# Mutating a nanobody against a Paenibacillus HicA family toxin

Target, a type II toxin-antitoxin system HicA family toxin from Paenibacillus: MAACDPWKYTNVTGEVFRTLRSLAQKEGFHIPNAPSGEFSIRKGGMSLNFHYSWNQNNGGLTITCLKKPSLIGCPMVKGIADQILRQSGGRPA

Starting nanobody (VHH): QVQLVESGGGLVQAEGSLRLSCLVSGDIGILDIMGWYRQAPGKQREFVARIFFLGITEYADSVRGRFTISKDNSKKTLYLQMGSLQPEDTAVYYCRLDSIRPYWGQGTQVTVSS

Here is the predicted structure of the unmutated complex.
Amino acid sequence: MAACDPWKYTNVTGEVFRTLRSLAQKEGFHIPNAPSGEFSIRKGGMSLNFHYSWNQNNGGLTITCLKKPSLIGCPMVKGIADQILRQSGGRPA
Amino acid sequence: QVQLVESGGGLVQAEGSLRLSCLVSGDIGILDIMGWYRQAPGKQREFVARIFFLGITEYADSVRGRFTISKDNSKKTLYLQMGSLQPEDTAVYYCRLDSIRPYWGQGTQVTVSS
């Protein structure tokens, strides 16, 4: 069961996805080089797990938070996801 | 490389106030967590306060209600506003950044006299 409802993004081209993966690396986590998969962020004793599904044809990307600490609400996690996506060139739907 | 430089320590009377600053040289990552720790003579370093990448703050019970952590991302500066200071707050205060790896400052001395 997911911790949050899925979040959707648009304008996720091949270049945007490559930039997103580069930003992830700079932030210390790894997004697979694949149209879908899972990734984890571990910092400060906290762990968050995500699934993503990317439609390369239309630039749609769906991110689902699978696990998060109870202290952190879904709107807060979405705010970070939106910031990273926007920095890479994507747009929240 | 990231370097952290604390400032604002000094000698203050009990019930007084001080504001500590921590200047970060280098880039602060979107997911970085920043905090303050302290070490009194003869004791182990202990957690004081931290601010998560989402803005949520956490405080040690001994300082809750008296200390306030905040940050200014445009100035790359972490703050600790310390009020109602007591002699037990005497310690070297360290800034910490949790990025890809942890980074520590060299510390700033806070001395609270009775």

Every structure and binding outcome here was a prediction from a modelled interface, not a measurement. Numbering runs sequentially along each chain, without an antibody scheme. Residues not marked as the target's belong to the nanobody.

The site had two parts. CDR1 lay against the charged target residues Glu27 and Lys43 and their nonpolar neighbours. CDR2 covered a hydrophobic patch formed by target Met46, Leu71, Ile72, Met76 and Ile80. Each trial was compared with the parent, the best design up to that point.

## Trial 1: leucine in place of Ile30, methionine in place of Phe52

Taken together, these mutations appeared neutral for predicted binding. Leu30 kept the backbone hydrogen bond to target Glu27 while trading target Ile80 for Gln83, and Met52 still lay against target Met46. Both substitutions preserved hydrophobic character, which may explain the tolerance. Neither was kept.

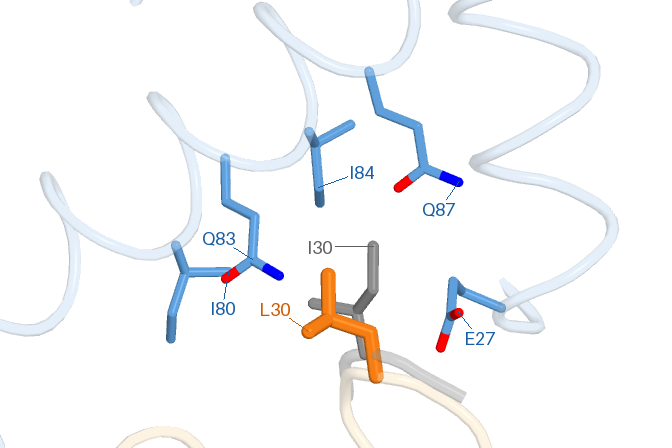
Leucine (orange) in place of Ile30 (gray), with target residues including Glu27, Ile80, Gln83 and Ile84 in blue. Dashes in these pictures mark polar contacts in a single prediction; the text follows the consensus of the predictions, so the two can differ.

## Trial 2: serine in place of Asp98

For the Ser98 variant, predicted binding stayed about the same. Both side chains only grazed target Lys43, so this CDR3 carboxylate seemed to contribute little to the starting design, which remained the parent.

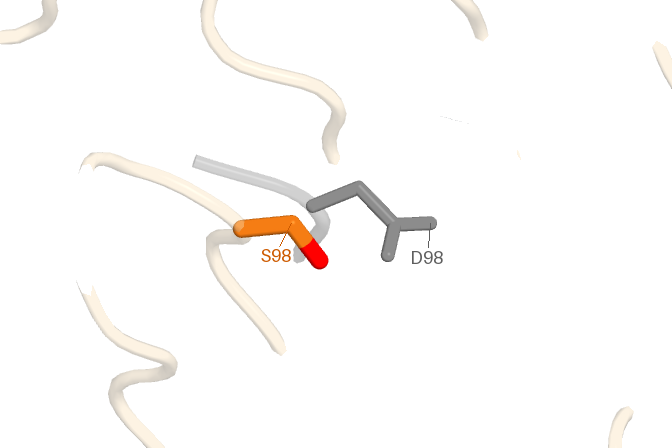
Serine in place of Asp98, with no target residue near enough to draw.

## Trial 3: leucine in place of Ile30, arginine in place of Asp32, proline in place of Leu54

Binding after these mutations was predicted to be weaker, and they were dropped. No reliable pose emerged. Arginine put a positive charge where Asp32 had formed a salt bridge with target Lys43, and proline removed a leucine that touched target Ile72, Met76 and Ile80. Either could have hurt.

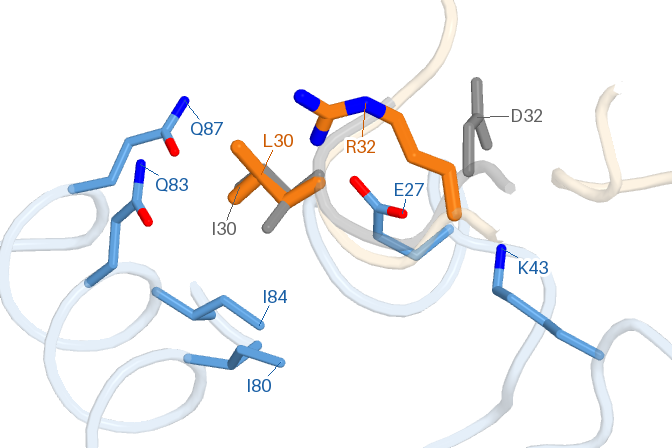
Leucine in place of Ile30 and arginine in place of Asp32, with target Glu27, Lys43 and Ile84.

## Trial 4: glycine in place of Leu31

Taken on its own, glycine appeared to disfavor modelled binding and was rejected. The variant could not be placed with confidence. Leu31 had rested against target Glu27, Phe29, Ile41 and Lys43, so glycine probably gave up that packing and may have loosened CDR1.

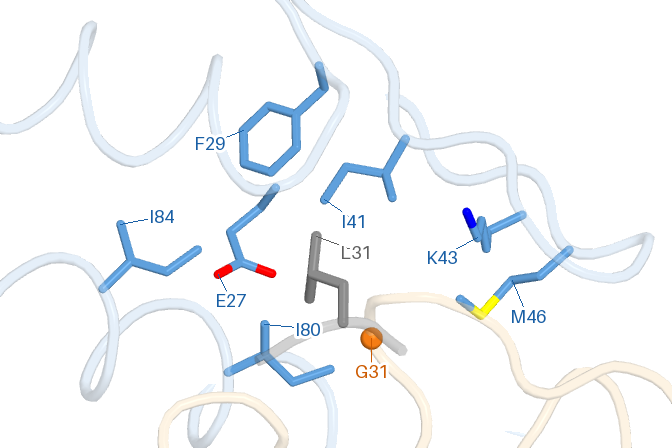
Glycine in place of Leu31, with target Glu27, Phe29, Ile41 and Lys43.

## Trial 5: arginine in place of Ile100

For the Arg100 variant, predicted binding improved. Isoleucine had only skimmed target residues Gln25 to Gly28, whereas arginine packed against target Lys26. Ser99 also gained a backbone hydrogen bond to target Lys43. A longer side chain with a polar tip plausibly suited this polar edge. The variant became the parent.

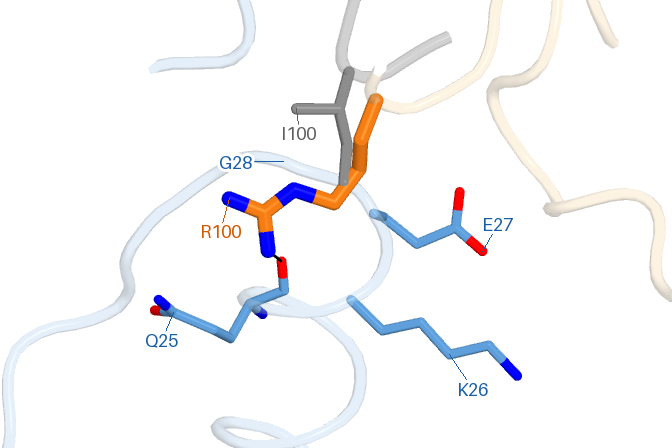
Arginine in place of Ile100, with target Gln25, Lys26, Glu27 and Gly28.

## Trial 6: leucine in place of Ile30

Binding after this mutation was computed to be weaker. Leucine kept the backbone hydrogen bond to target Glu27 but no longer packed against that residue, and Asp98 lost its backbone bond to target Lys43. Moving the side-chain branch apparently disturbed the fit in this parent, which kept Ile30.

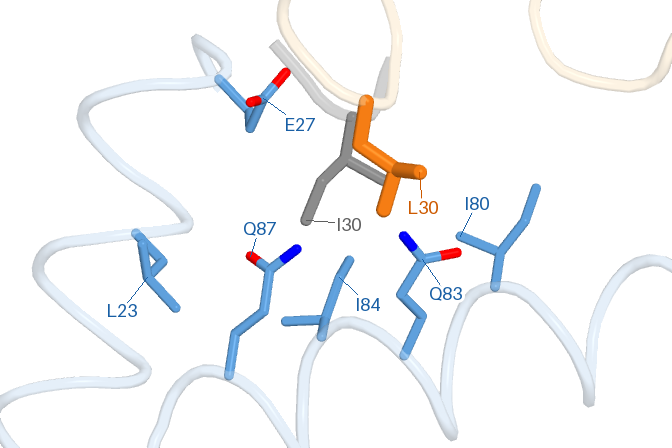
Leucine in place of Ile30, with target Glu27, Gln83 and Ile84.

## Trial 7: isoleucine in place of Leu31, asparagine in place of Ile33, leucine in place of Phe52

As a group, these mutations appeared to disfavor predicted binding strongly and were discarded. No dependable pose was found. In the parent, Leu31 had touched target Glu27, Phe29 and Ile41, Ile33 target Lys43, and Phe52 target Gly44 and Met46. Polar asparagine may have spoiled some of that packing, but its effect was not isolated.

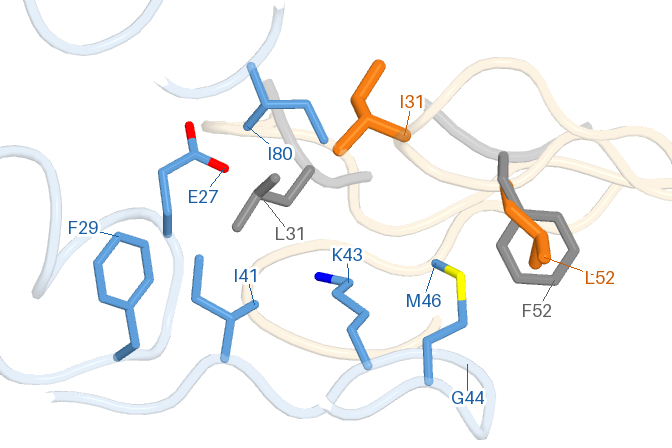
Isoleucine in place of Leu31 and leucine in place of Phe52, laid onto the parent's pose beside target Glu27, Lys43 and Met46.

## Trial 8: tyrosine in place of Gly29, glutamine in place of Leu31

For this double variant, predicted binding deteriorated sharply, and the parent stood. The pose was uncertain. Gly29 had scarcely reached target Glu27, but tyrosine might have strained the loop, or glutamine might have fitted poorly against target Phe29 and Ile41.

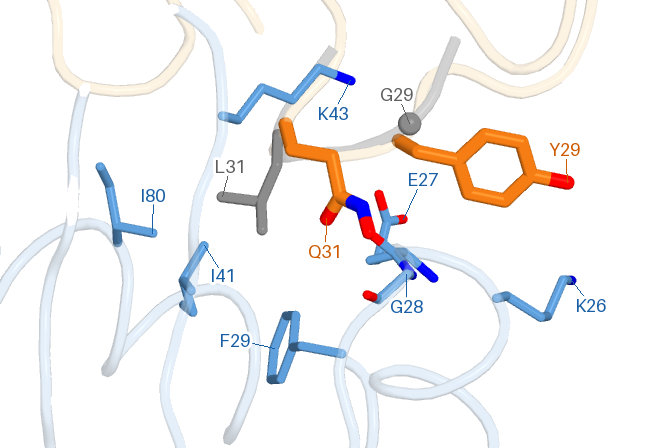
Tyrosine in place of Gly29 and glutamine in place of Leu31, with target Glu27, Phe29 and Ile41.

## Trial 9: tyrosine in place of Phe53

Binding after this mutation was predicted to be much weaker, with no trustworthy pose. Phe53 had only brushed target Met46 and Ile80, so its contacts did not explain so large a loss. The added hydroxyl may have been costly to bury in hydrophobic surroundings. Phenylalanine stayed.

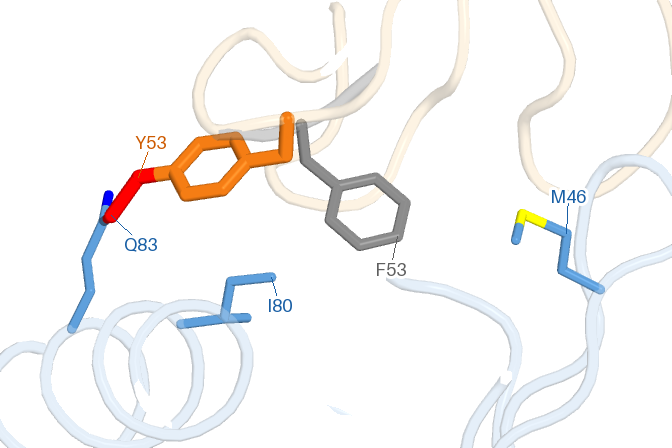
Tyrosine in place of Phe53, with target Met46, Ile80 and Gln83.

## Trial 10: lysine in place of Asp98

By itself, lysine appeared to disfavor computed binding and was not kept. Positions 98 and 99 both lost their backbone hydrogen bonds to target Lys43, and Ile30 stopped packing against target Glu27. Since serine had been tolerated in the earlier parent, repulsion from target Lys43 seemed a likelier cause than loss of the acid.

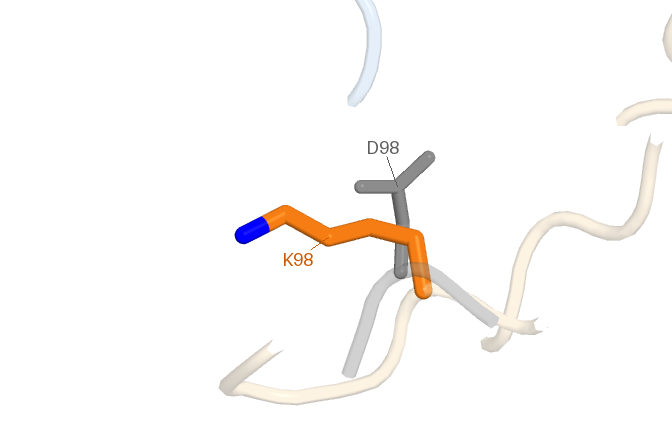
Lysine in place of Asp98, with no target residue close enough to show.

## Trial 11: alanine in place of Ile30, glutamate in place of Asp32, asparagine in place of Ile33

For this triple variant, predicted binding fell steeply, and the parent was retained. No credible complex emerged. Alanine removed bulk that had met target Glu27, Gln83 and Ile84. Glutamate lengthened an acid already near target Glu27, and asparagine replaced a nonpolar partner of target Lys43. Any of these could have contributed.

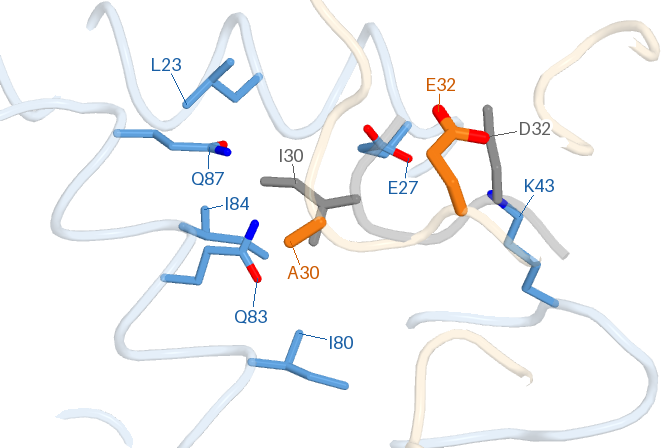
Alanine in place of Ile30 and glutamate in place of Asp32, with target Glu27, Lys43 and Ile84.

## Trial 12: threonine in place of Leu31, isoleucine in place of Phe52

Binding after this pair was predicted to be stronger. Thr31 gave up target Phe29 and Ile41 but added hydrogen bonds to target Glu27 and Lys43, suggesting that a small hydroxyl-bearing side chain suited this charged pair. Ile52 stayed against target Met46.

Elsewhere, Ile33 reached target Met46, Phe53 reached target Ile72, and Arg50 hydrogen-bonded to the backbone of target Gly44. Asp98 and Ser99 lost their backbone bonds to target Lys43. Both mutations were carried forward, though neither could be credited alone.

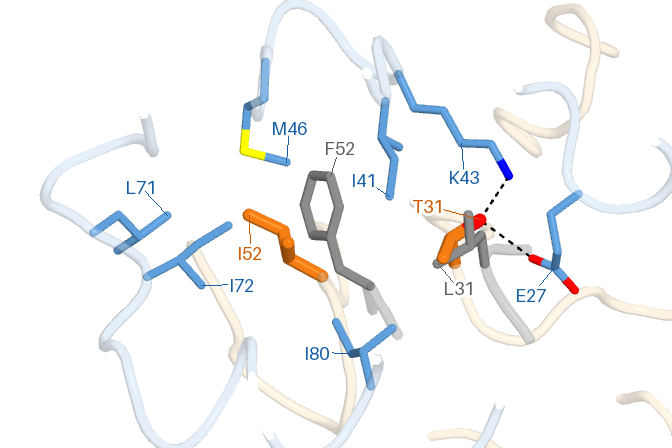
Threonine in place of Leu31 and isoleucine in place of Phe52, with target Glu27, Lys43 and Met46.

## Trial 13: histidine in place of Thr31

Taken on its own, histidine appeared to disfavor modelled binding severely, leaving no convincing pose. Its ring was probably too bulky to reproduce threonine's hydrogen bonds to target Glu27 and Lys43. Thr31 stayed.

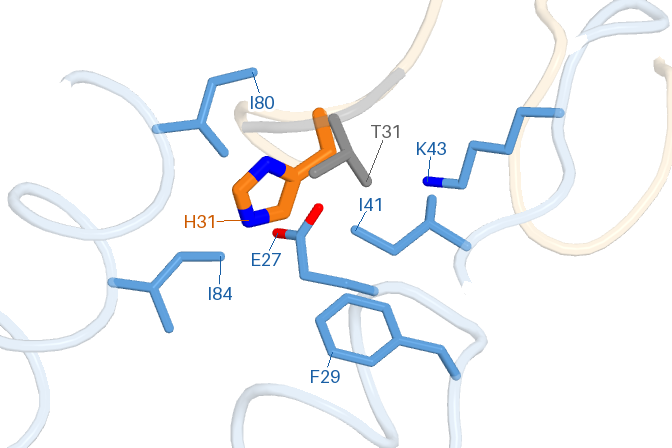
Histidine in place of Thr31, laid onto the parent's pose beside target Glu27, Phe29 and Lys43.

## Trial 14: leucine in place of Ile56

For the Leu56 variant, predicted binding improved. Leucine still touched target Leu71 and Met76 but lost target Ile72, so the contacts did not explain the gain. Its shape may simply have fitted the patch better. This variant became the parent.

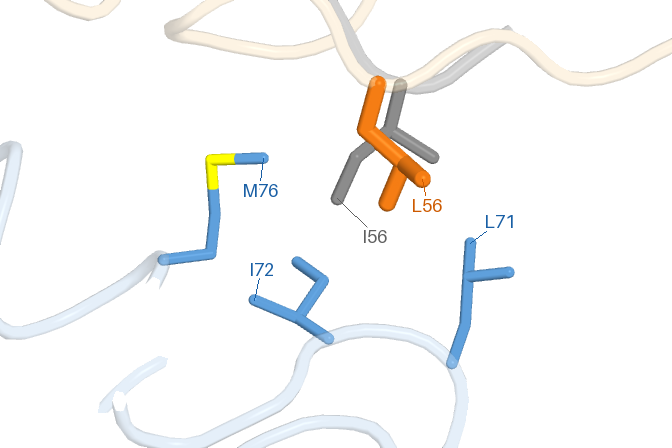
Leucine in place of Ile56, with target Leu71, Ile72 and Met76.

## Trial 15: leucine in place of Phe53, serine in place of Arg100

Binding after these mutations was computed to be weaker, and both were dropped. Leu53 kept target Ile72 and Ile80 and gained target Met76, but lost target Met46 and Leu48. Ser100 gave up the packing against target Lys26. Shorter reach at either position could have been responsible.

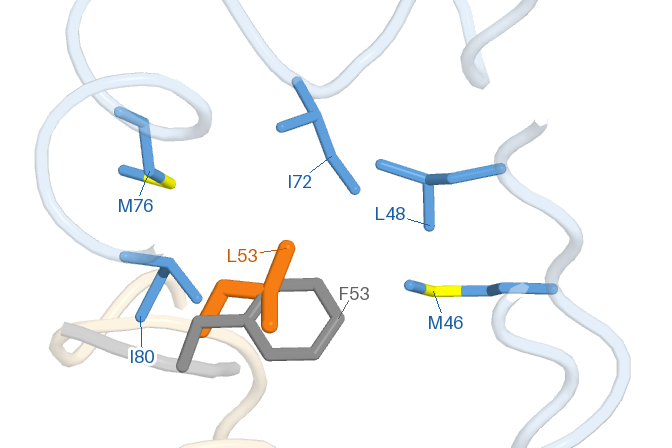
Leucine in place of Phe53, with target Met46, Leu48, Ile72, Met76 and Ile80.

## Trial 16: leucine in place of Ile30, glycine in place of Leu54, aspartate in place of Gly55

Taken together, these mutations appeared to favor predicted binding, and all entered the parent. Leu30 made the same contacts as isoleucine. Gly54 gave up target Met76, Gly79 and Ile80, while Asp55 newly rested against target Met76. These contacts did not readily explain the gain, although shifting the glycine may have relaxed the CDR2 turn.

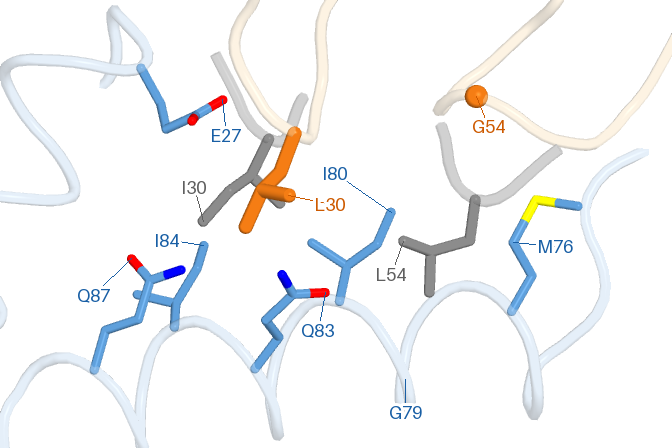
Leucine in place of Ile30 and glycine in place of Leu54, with target Glu27, Met76, Ile80 and Ile84.

## Trial 17: asparagine in place of Leu56

For the Asn56 variant, predicted binding deteriorated. Asparagine kept target Leu71 but lost target Ile72 and Met76, although Ile52 picked up target Ile72. A polar amide was probably a poor match for this hydrophobic patch. Leu56 stayed.

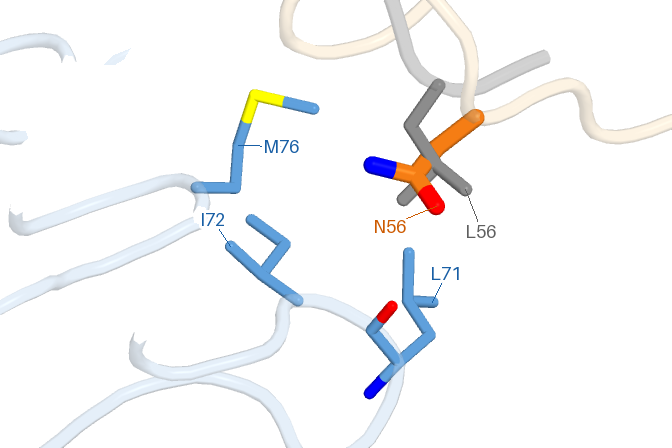
Asparagine in place of Leu56, with target Leu71, Ile72 and Met76.

## The final design

The best design came from trial 16 and was predicted to bind far better than the start, with a confidently modelled interface. It carried Leu30, Thr31, Ile52, Gly54, Asp55, Leu56 and Arg100.

Final sequence: QVQLVESGGGLVQAEGSLRLSCLVSGDIGLTDIMGWYRQAPGKQREFVARIIFGDLTEYADSVRGRFTISKDNSKKTLYLQMGSLQPEDTAVYYCRLDSRRPYWGQGTQVTVSS

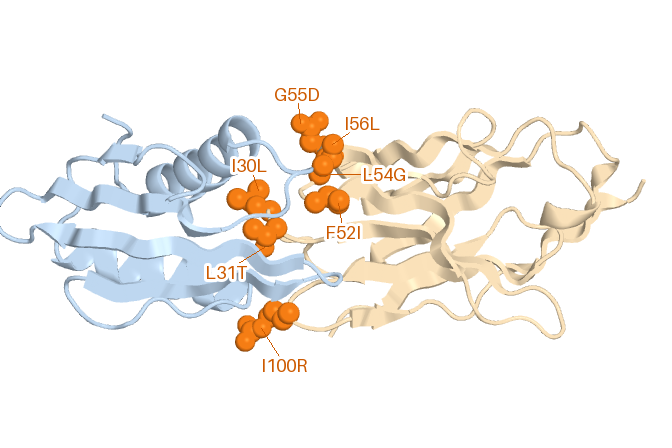
The whole final complex, with the target pale blue, the nanobody pale orange and the changed side chains as orange spheres.

## What this target wants from a binder

In CDR1, the predictions favored a branched hydrophobic residue at position 30, against target Gln83 and Ile84, with its backbone bonded to target Glu27. The choice between leucine and isoleucine seemed to depend on context. The favored design had a compact threonine at 31 bridging target Glu27 and Lys43, with Asp32 and Ile33 giving that lysine a salt bridge and nonpolar packing.

In CDR2, the predictions favored hydrophobic cover: isoleucine at 52 over target Met46, phenylalanine at 53 among target Leu48, Ile72, Met76 and Ile80, and leucine at 56 over target Leu71, Ile72 and Met76. Leu54 was dispensable, at least alongside its accompanying mutations. Long polar side chains seemed to suit the edges, where Arg50 and Arg100 ended up bonded to the backbones of target Gly44 and Gln25, respectively.

The predictions disfavored glycine or histidine at 31, tyrosine at 53, asparagine at 56 and lysine at 98. Variants that replaced Asp32 or Ile33 also fared poorly, but those mutations were only tried in combination, so that warning is less certain.